# Nanobody mutants against toluene-4-monooxygenase system protein D

The target is toluene-4-monooxygenase system protein D: MKNPVGPILRMGDEVEQVIAAIEDDNPDKEIEVVDRGAYVRVQGEDRVVLTEETLRRYLGSEFEIRSLETMMSSFAGRAITTSGAIVWERISARKAAAAGKGVRA

The starting nanobody, numbered sequentially along its chain: QGQLVESGGGLVQPGGSLRLSCADAGSLSIALIMGWYRQAPGKERELVARISLTGGTDYADFVKGRFTISRDNAKSTLYLQMNSLKPEDTAMYYCAKERTRNGEPEVSYWGQGTRVTVSA

Predicted starting complex, target first:
């Protein structure tokens, strides 16, 4: 898998529902799941989206996407959080250089 | 994509037991849901059992406690212990990797199948 991005989740009661929501929000991607016992790595290529709307379908209408942060021990790529979604995306070398302006050691 | 390979099928007498195994030859990631399905000649493929990542199970009504699904995530291996076999259990048995789509499980990848024959 090139440019794997996505969350690393603590194993727990809600992890399966979070993975199912990720699969629903990325229907044209293969979502790879790797079980490390205490943690589960969930990955897709280049860009993975997870929306509060989909999370609520699996976890209940009162689930808040910010509660995901307590489940997420880490992630691959860059995480972008809005009020209704979280996106993990690859870090572009060109974008990183532009943001850093005047590259240093 | 890996290849799901089933084994453990064969001929058995009514009341007998078989243990089916399924391994992913590619040794790649696991699926959120794994399942066993069966297909008798001339019939549609039907669910036998599913097991989730953390061990939650769902069995078809006809299983009635006779079969037990299990998985070993470290070995990427799926099992079906089949006890008290009946002639109506005769079918090709398929291992499957499943994903969720709009709240529904859906098979994303099928194994080759192993034949189970329960002689009357």
């Amino acid at each position: 898998m090139k440019n794997p991005v996505g969350p690393i989740l603590r194993m727990g009661d809600e992890v399966e529902q979070v993975i199912a929501a990720i699969e629903d929000d990325n229907p044209d991607k293969e979502i790879e799941v790797v079980d490390r016992g205490a943690y589960v790595r969930v990955q897709g290529e280049d860009r993975v989206v997870l929306t509060e709307e989909t999370l609520r379908r699996y976890l209940g209408s009162e689930f808040e996407i910010r509660s995901l942060e307590t489940m997420m021990s880490s992630f691959a790529g860059r995480a972008i959080t809005t009020s209704g979604a979280i996106v993990w995306e690859r870090i572009s070398a060109r974008k990183a250089a532009a943001a850093g302006k005047g590259v240093r050691a | 994509q890996g290849q799901l390979v089933e084994s453990g099928g064969g001929l058995v007498q009514p009341g007998g037991s078989l243990r089916l195994s399924c391994a992913d030859a590619g040794s790649l990631s696991i699926a959120l849901i794994m399942g066993w399905y069966r297909q008798a000649p001339g019939k549609e493929r039907e669910l036998v059992a599913r097991i989730s990542l953390t061990g939650g199970t769902d069995y078809a009504d006809f299983v009635k406690g006779r079969f037990t699904i299990s998985r070993d995530n470290a070995k990427s291996t799926l099992y079906l212990q089949m006890n008290s076999l009946k002639p109506e259990d005769t079918a090709m048995y398929y291992c499957a990797k499943e994903r969720t789509r709009n709240g529904e499980p859906e098979v994303s990848y099928w194994g080759q199948g192993t034949r189970v024959t329960v002689s009357a």

Every structure and change in binding here is a prediction, not a measurement.

## 1. I30A and G103E

True or false: relative to the starting design, our first template, I30A with G103E favors binding.

False; predicted binding is far worse, with no reliable pose. In the template, CDR1 Ile30 pairs its backbone with target Val33 and rests against it, while the backbone of CDR3 Gly103 hydrogen-bonds to target Tyr58. Alanine offers less packing surface, and glutamate may be repelled by this acidic site.

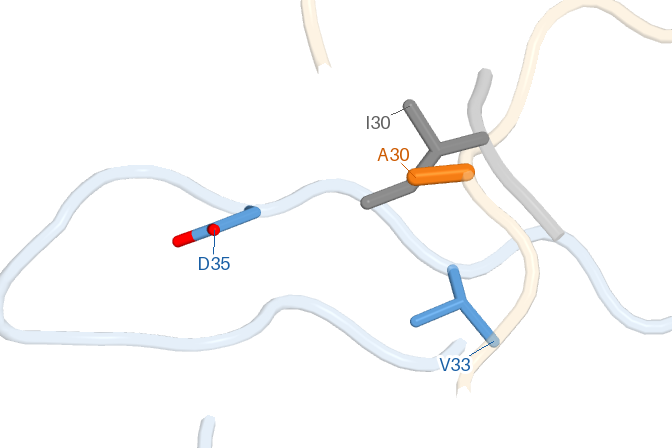
I30A near Val33 and Asp35, with the old side chain gray, the new one orange and target residues blue. These views use one predicted model apiece and draw its polar contacts as dashes; the text counts only contacts that most of the models share.

## 2. T100M and N102R

Would ordering T100M with N102R give me a better binder?

No, a far worse one is predicted. In the template's CDR3, Thr100 touches target Ala20 and Tyr58, and Asn102 makes a backbone hydrogen bond to target Asp24. The mutant cannot be placed with confidence, so contacts do not reveal which larger side chain is responsible.

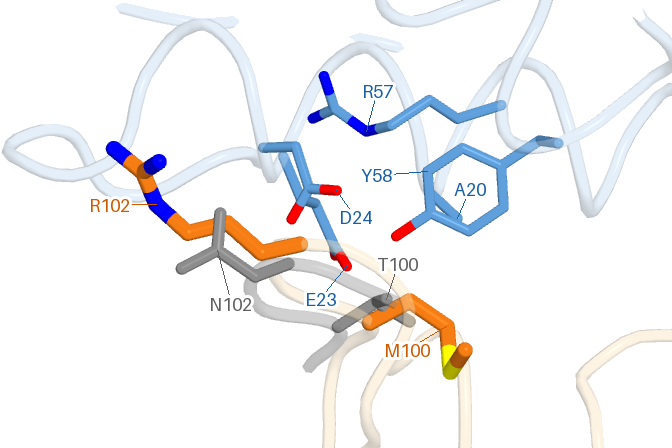
T100M and N102R, overlaid on the template's pose, near target Ala20, Glu23, Asp24 and Tyr58.

## 3. S29T and I30V

I'm curious: do S29T and I30V leave the target bound more firmly?

Yes, more firmly by prediction, and this mutant becomes the template. Both CDR1 residues keep their roles: Thr29 lies against target Glu32, and Val30 keeps the backbone pairing and packing with target Val33. Elsewhere, binder Thr100 gains a hydrogen bond to target Glu23 and loses contact with Tyr58. Small β-branched residues may suit this strand-like pairing, though neither change is tested alone.

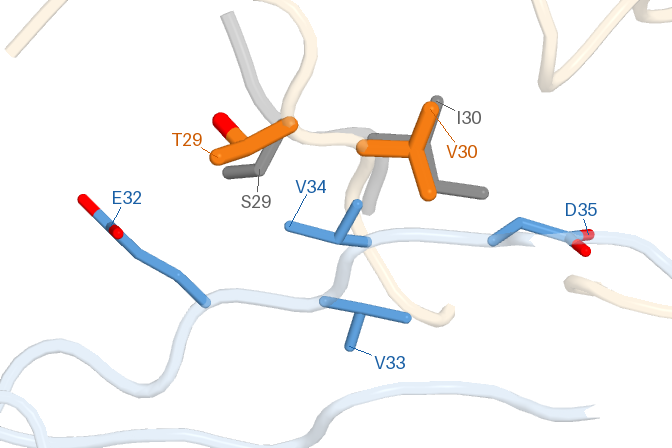
S29T and I30V beside target Glu32, Val33, Val34 and Asp35.

## 4. L53S and N102Y

Can you tell me whether L53S with N102Y damages the interface?

Yes, predicted binding suffers badly, and no dependable pose remains. The template's CDR2 Leu53 nestles against target Glu16 and Val33, a nonpolar surface that serine probably cannot replace. Bulky tyrosine could also disturb the backbone bond from binder position 102 to target Asp24.

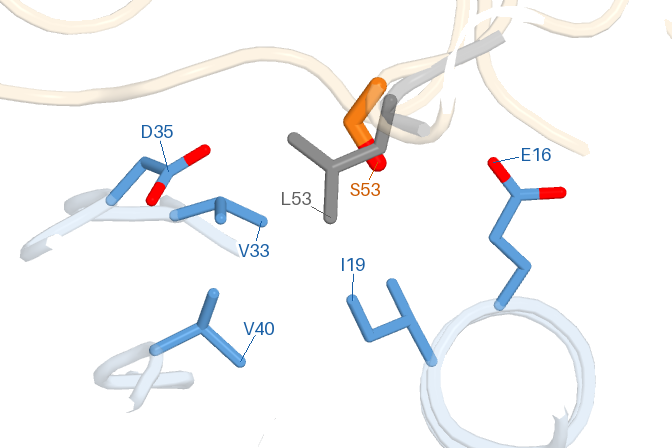
L53S, overlaid on the template's pose, near target Glu16, Ile19, Val33 and Val40.

## 5. V30F and S52K

Do V30F and S52K weaken or strengthen the binder's grip?

They greatly weaken the predicted grip, leaving the pose uncertain. In the template, CDR2 Ser52 hydrogen-bonds to target Glu16. Lysine complements that charge but may be too long for the space, and phenylalanine may fit poorly where valine meets target Val33.

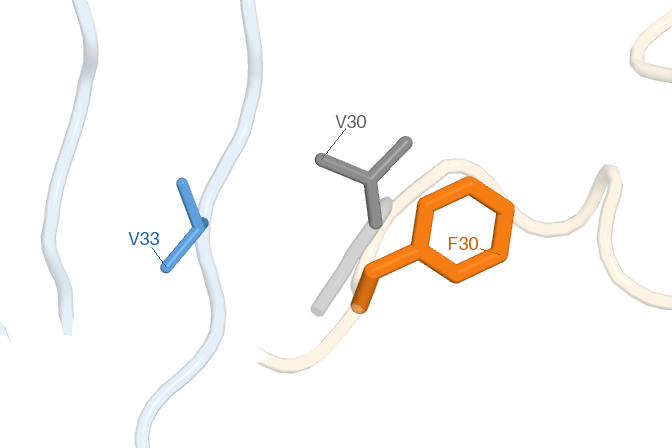
V30F beside target Val33.

## 6. S52H and T54N

How does the S52H and T54N mutant stack up against the template?

Far behind it in predicted binding. The template's Ser52 and Thr54, both in CDR2, hydrogen-bond to target Glu16. Both replacements can donate hydrogen bonds, yet no convincing pose emerges, which suggests that shape matters as well as polarity.

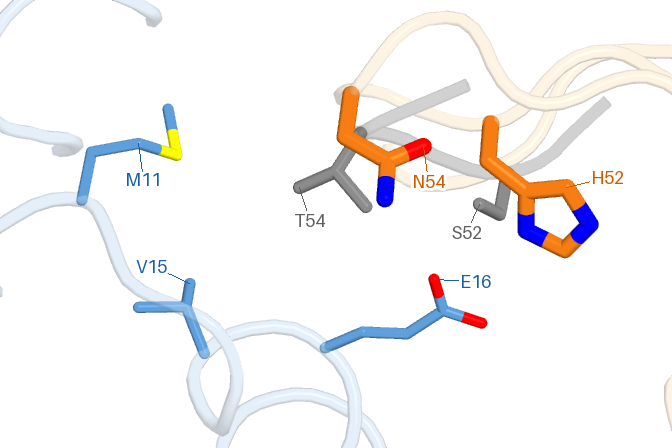
S52H and T54N near target Met11, Val15 and Glu16.

## 7. V30W and T100I

True or false: V30W with T100I favors binding.

False; the pair is predicted to disfavor it strongly, and the mutant has no settled placement. Isoleucine lacks the hydroxyl that binder Thr100 offers target Glu23, while tryptophan is much larger than the valine lying against target Val33. Their effects cannot be separated here.

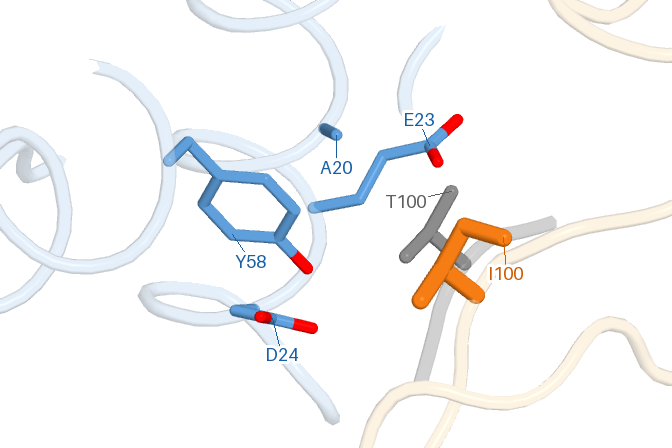
T100I, overlaid on the template's pose, near target Ala20, Glu23, Asp24 and Tyr58.

## 8. S52N and R101K

Would S52N with R101K give me a better binder than I have now?

No, expect a far worse one, without a trustworthy pose. The template's CDR3 Arg101 only grazes target Asp24, and lysine preserves its charge. Suspicion therefore leans toward asparagine upsetting the bond from binder Ser52 to target Glu16, although that is an inference.

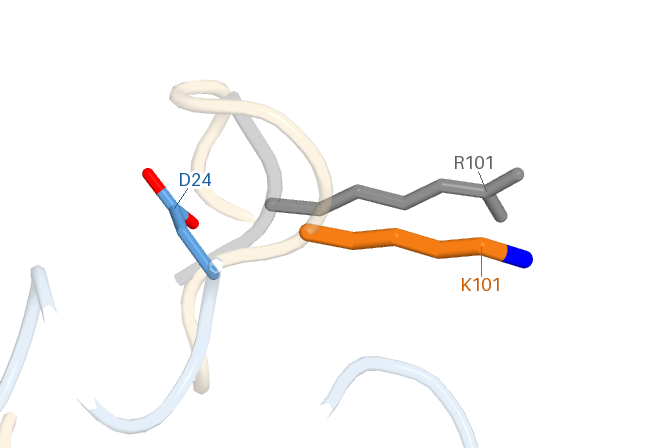
R101K beside target Asp24.

## 9. V30K and T54K

Is the target held more firmly with V30K and T54K?

No, much less firmly in the prediction, which finds no clear pose. Binder Val30 and Thr54 sit closely against target Val33 and Glu16, respectively. Long, flexible lysines may lose that fit, and their positive charge apparently does not compensate, even on an acidic surface.

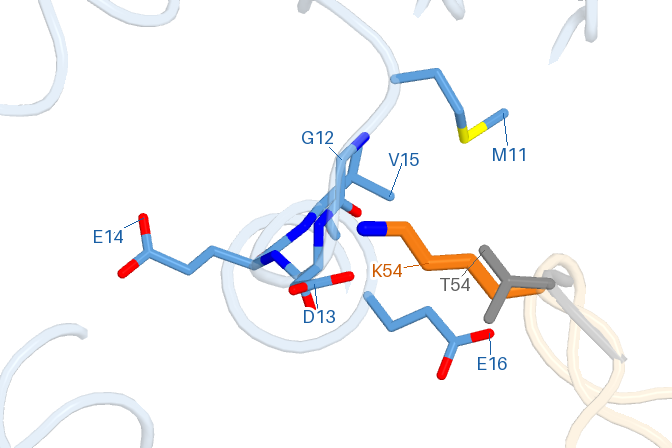
T54K, overlaid on the template's pose, near target Met11 through Glu16.

## 10. T29D and L32F

Do T29D and L32F damage the interface?

Yes, computed binding suffers severely, and the mutant cannot be positioned reliably. Aspartate puts a negative charge where binder Thr29 touches target Glu32. The template's CDR1 Leu32 lies along a target helix at Glu16, Ile19, Ala20 and Glu23, where a rigid ring may not fit. Either could explain the loss.

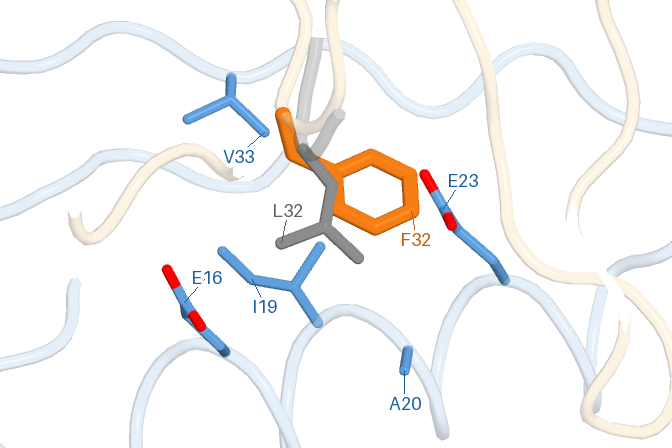
L32F, overlaid on the template's pose, near target Glu16, Ile19, Ala20 and Glu23.

## 11. V30D and S52G

Could you advise me whether V30D with S52G weakens or strengthens the grip?

It sharply weakens the modelled grip, and the pose is unresolved. Aspartate brings charge to the binder's nonpolar contact with target Val33, while glycine removes the hydroxyl that bonds to target Glu16. Both are plausible costs.

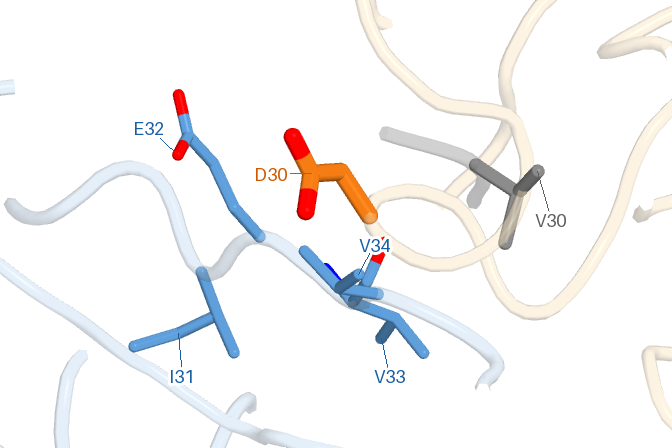
V30D, overlaid on the template's pose, beside target Ile31 through Val34.

## 12. T100N and R101F

How does T100N with R101F compare with the template?

Roughly level in predicted binding, so the template stays. Binder Asn100 still touches target Ala20 and keeps the backbone bond to Glu23, but its side chain bonds to target Tyr58 instead of Glu23. Binder Phe101 rests on target Pro27, and binder Arg99 gains a bond to the backbone of target Lys29. These new contacts bring no net advantage.

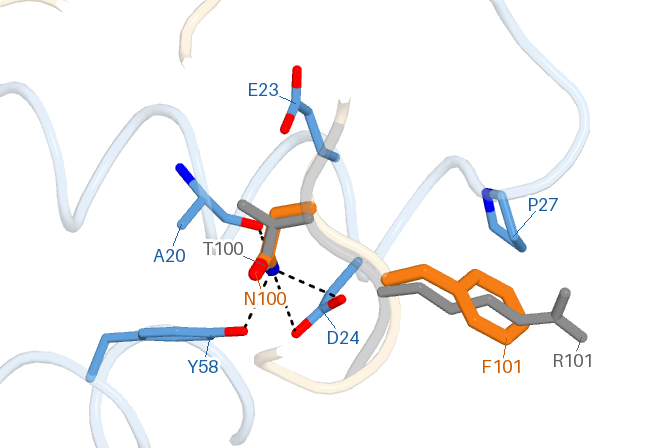
T100N and R101F near target Ala20, Glu23, Pro27 and Tyr58.

## 13. L32F and T54Y

True or false: L32F with T54Y favors binding.

False; predicted binding drops steeply, with no credible pose. Aromatic rings replace binder Leu32 and Thr54, which both touch target Glu16, and may crowd that helix. Both mutants containing L32F fare poorly, but each carries another change.

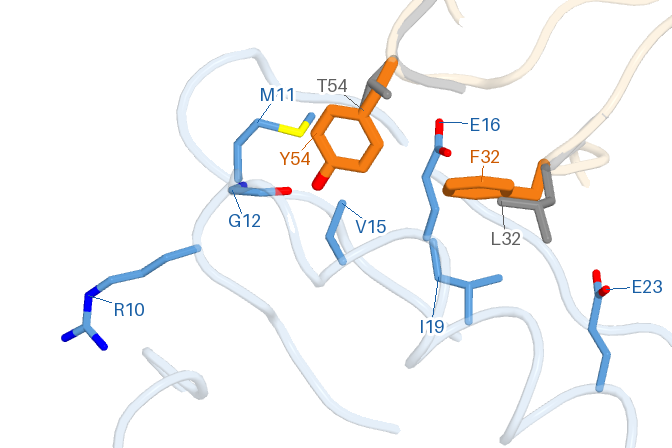
L32F and T54Y, overlaid on the template's pose, near target Val15, Glu16, Ile19 and Glu23.

## 14. V30P and G55L

Would ordering V30P with G55L get me a better binder?

No, the prediction is a far worse binder of uncertain placement. Proline has no backbone NH and restricts the chain, so it could break the pairing between binder position 30 and target Val33. The template's CDR2 Gly55 only brushes target Glu16, though leucine there might alter the loop.

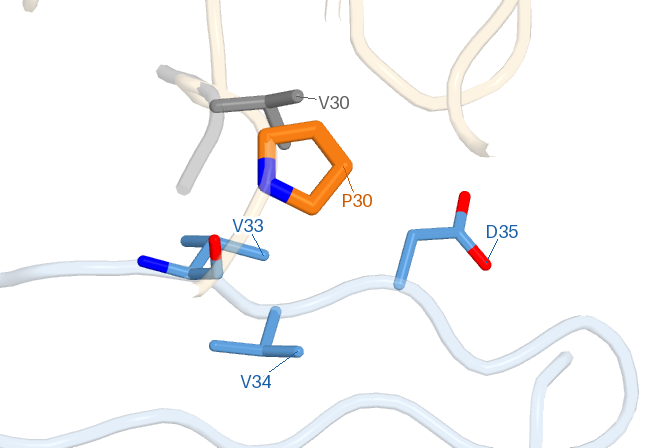
V30P, overlaid on the template's pose, beside target Val33, Val34 and Asp35.

## 15. G55S and G103R

I wonder, do G55S and G103R leave the target bound more firmly?

No, about as firmly by prediction, and neither is carried forward. Binder Ser55 makes no lasting target contact. Binder Arg103 keeps the backbone bond to target Tyr58, leans against that residue and adds a backbone bond to target Asp24. Binder Gln1 and Thr100 also pick up contacts with target Glu30 and Tyr58, respectively. Glycine seems dispensable at both positions, but the contacts do not explain the lack of gain.

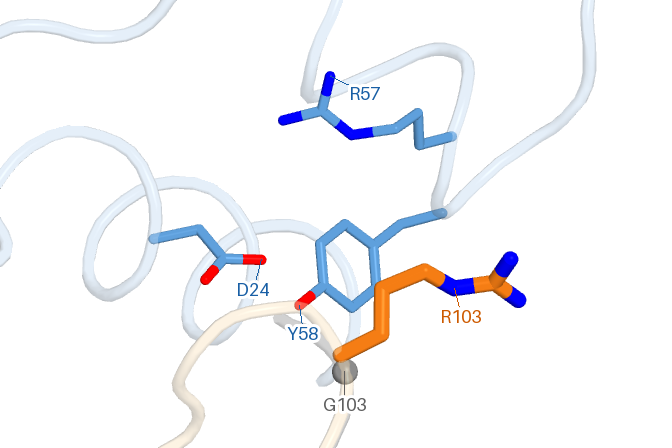
G103R near target Asp24, Arg57 and Tyr58.

## 16. T54L and T100M

Can you tell me whether T54L with T100M harms the interface?

No, it is predicted to benefit binding, and this mutant becomes the template. Binder Leu54 gives up a side-chain hydrogen bond to target Glu16 but keeps the packing and backbone bond. Binder Met100 likewise keeps only its backbone bond to target Glu23, while touching Tyr58 as well as Ala20. Elsewhere, binder Gly103 switches its backbone bond from target Tyr58 to Asp24, and binder Leu53 leaves target Val33.

Added nonpolar surface may outweigh the lost bonds, though neither change earns the credit alone. T100M also appears in mutant 2, which hints that N102R causes the trouble there.

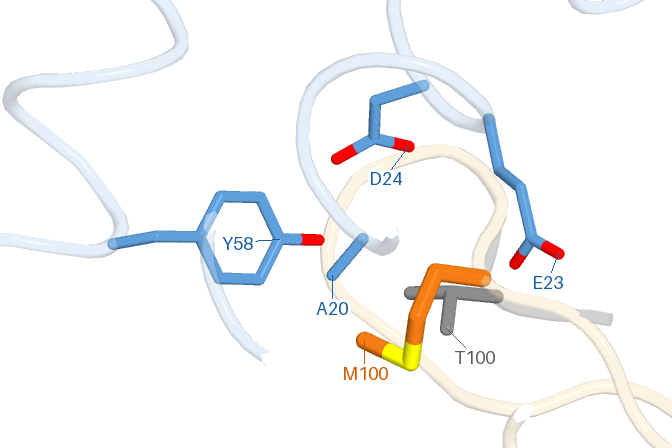
T100M near target Ala20, Glu23, Asp24 and Tyr58.

## 17. L32I and L54N

Do L32I and L54N loosen or tighten the grip?

They loosen the predicted grip. Binder Ile32 still meets target Ile19, Ala20 and Glu23 but no longer reaches Glu16. Binder Asn54 restores a side-chain hydrogen bond to target Glu16, yet the pair loses ground, suggesting that leucine's packing is worth more here than an extra polar link.

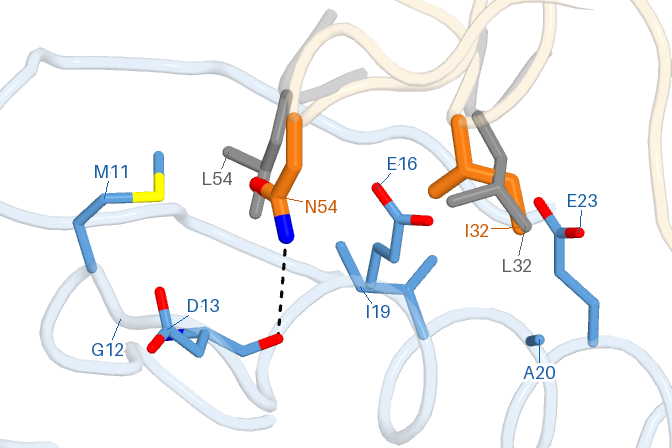
L32I and L54N near target Glu16, Ile19, Ala20 and Glu23.

## 18. R99V and R101I

How does the R99V and R101I mutant stack up against the template?

Far behind in computed binding, with no secure pose. The template's CDR3 Arg99 hydrogen-bonds to the backbones of target Glu23 and Lys29, which valine's side chain cannot do, and binder Arg101 lies against target Pro27. Since mutant 12 tolerates phenylalanine at 101, losing Arg99 is the likelier cause, though reduced positive charge may contribute.

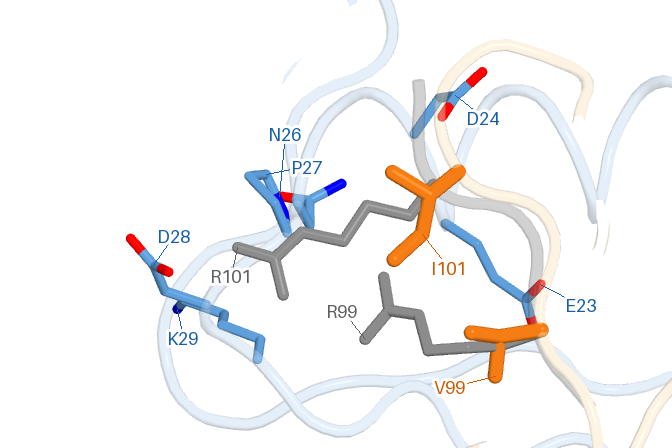
R99V and R101I, overlaid on the template's pose, near target Glu23, Pro27 and Lys29.

## 19. V30W and S52Y

True or false: V30W with S52Y favors binding.

False; predicted binding is far worse. Binder Trp30 keeps the backbone pairing with target Val33 but loses the packing, and binder Tyr52 merely skims target Glu16 where serine makes a hydrogen bond. New contacts from binder Leu54 to target Val15 and binder Gly103 to target Tyr58 do not compensate. Both rings may simply be too large.

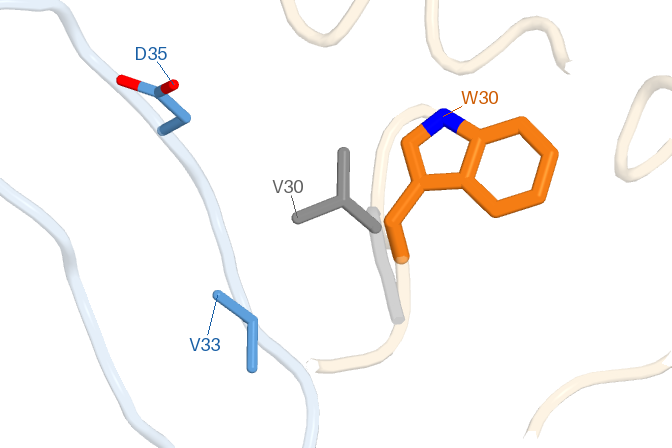
V30W near target Val33 and Asp35.

## Which design comes out on top?

Mutant 16 does, carrying S29T, I30V, T54L and T100M. Its predicted binding is far better than the starting design's, and its interface is modelled with moderate confidence.

Its sequence is: QGQLVESGGGLVQPGGSLRLSCADAGSLTVALIMGWYRQAPGKERELVARISLLGGTDYADFVKGRFTISRDNAKSTLYLQMNSLKPEDTAMYYCAKERMRNGEPEVSYWGQGTRVTVSA

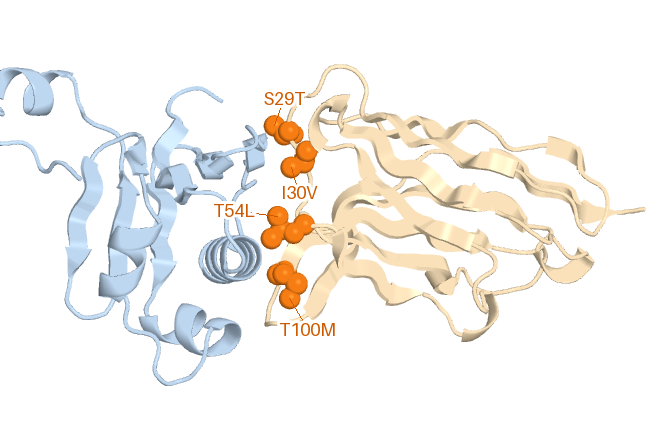
The final complex, with the target pale blue, the binder pale orange and side chains that differ from the start as orange spheres.

## What does this target want from a binder?

The predictions favor a compact CDR1 along the target's strand, with Thr29 against target Glu32 and Val30 paired with target Val33. Binder Leu32 covers the neighboring helix. Framework Asn73 bonds to target Asp35, though no mutant tests it.

Around target Glu16, they favor a small hydroxyl at binder Ser52 and leucines at 53 and 54, whose backbones supply hydrogen bonds. In CDR3, they favor Arg99 reaching the target's backbone, Met100 spanning target Ala20 and Tyr58, and Asn102 with its backbone bond to target Asp24. Binder positions 55, 101 and 103 accept some substitutions.

The predictions disfavor mutants that replace binder Ser52, Leu32 or Arg99, or put aromatic residues, charged residues or proline at 30. Because every change comes paired, these preferences are inferences, but together they point to close fit and backbone hydrogen bonds over extra charge or aromatic bulk.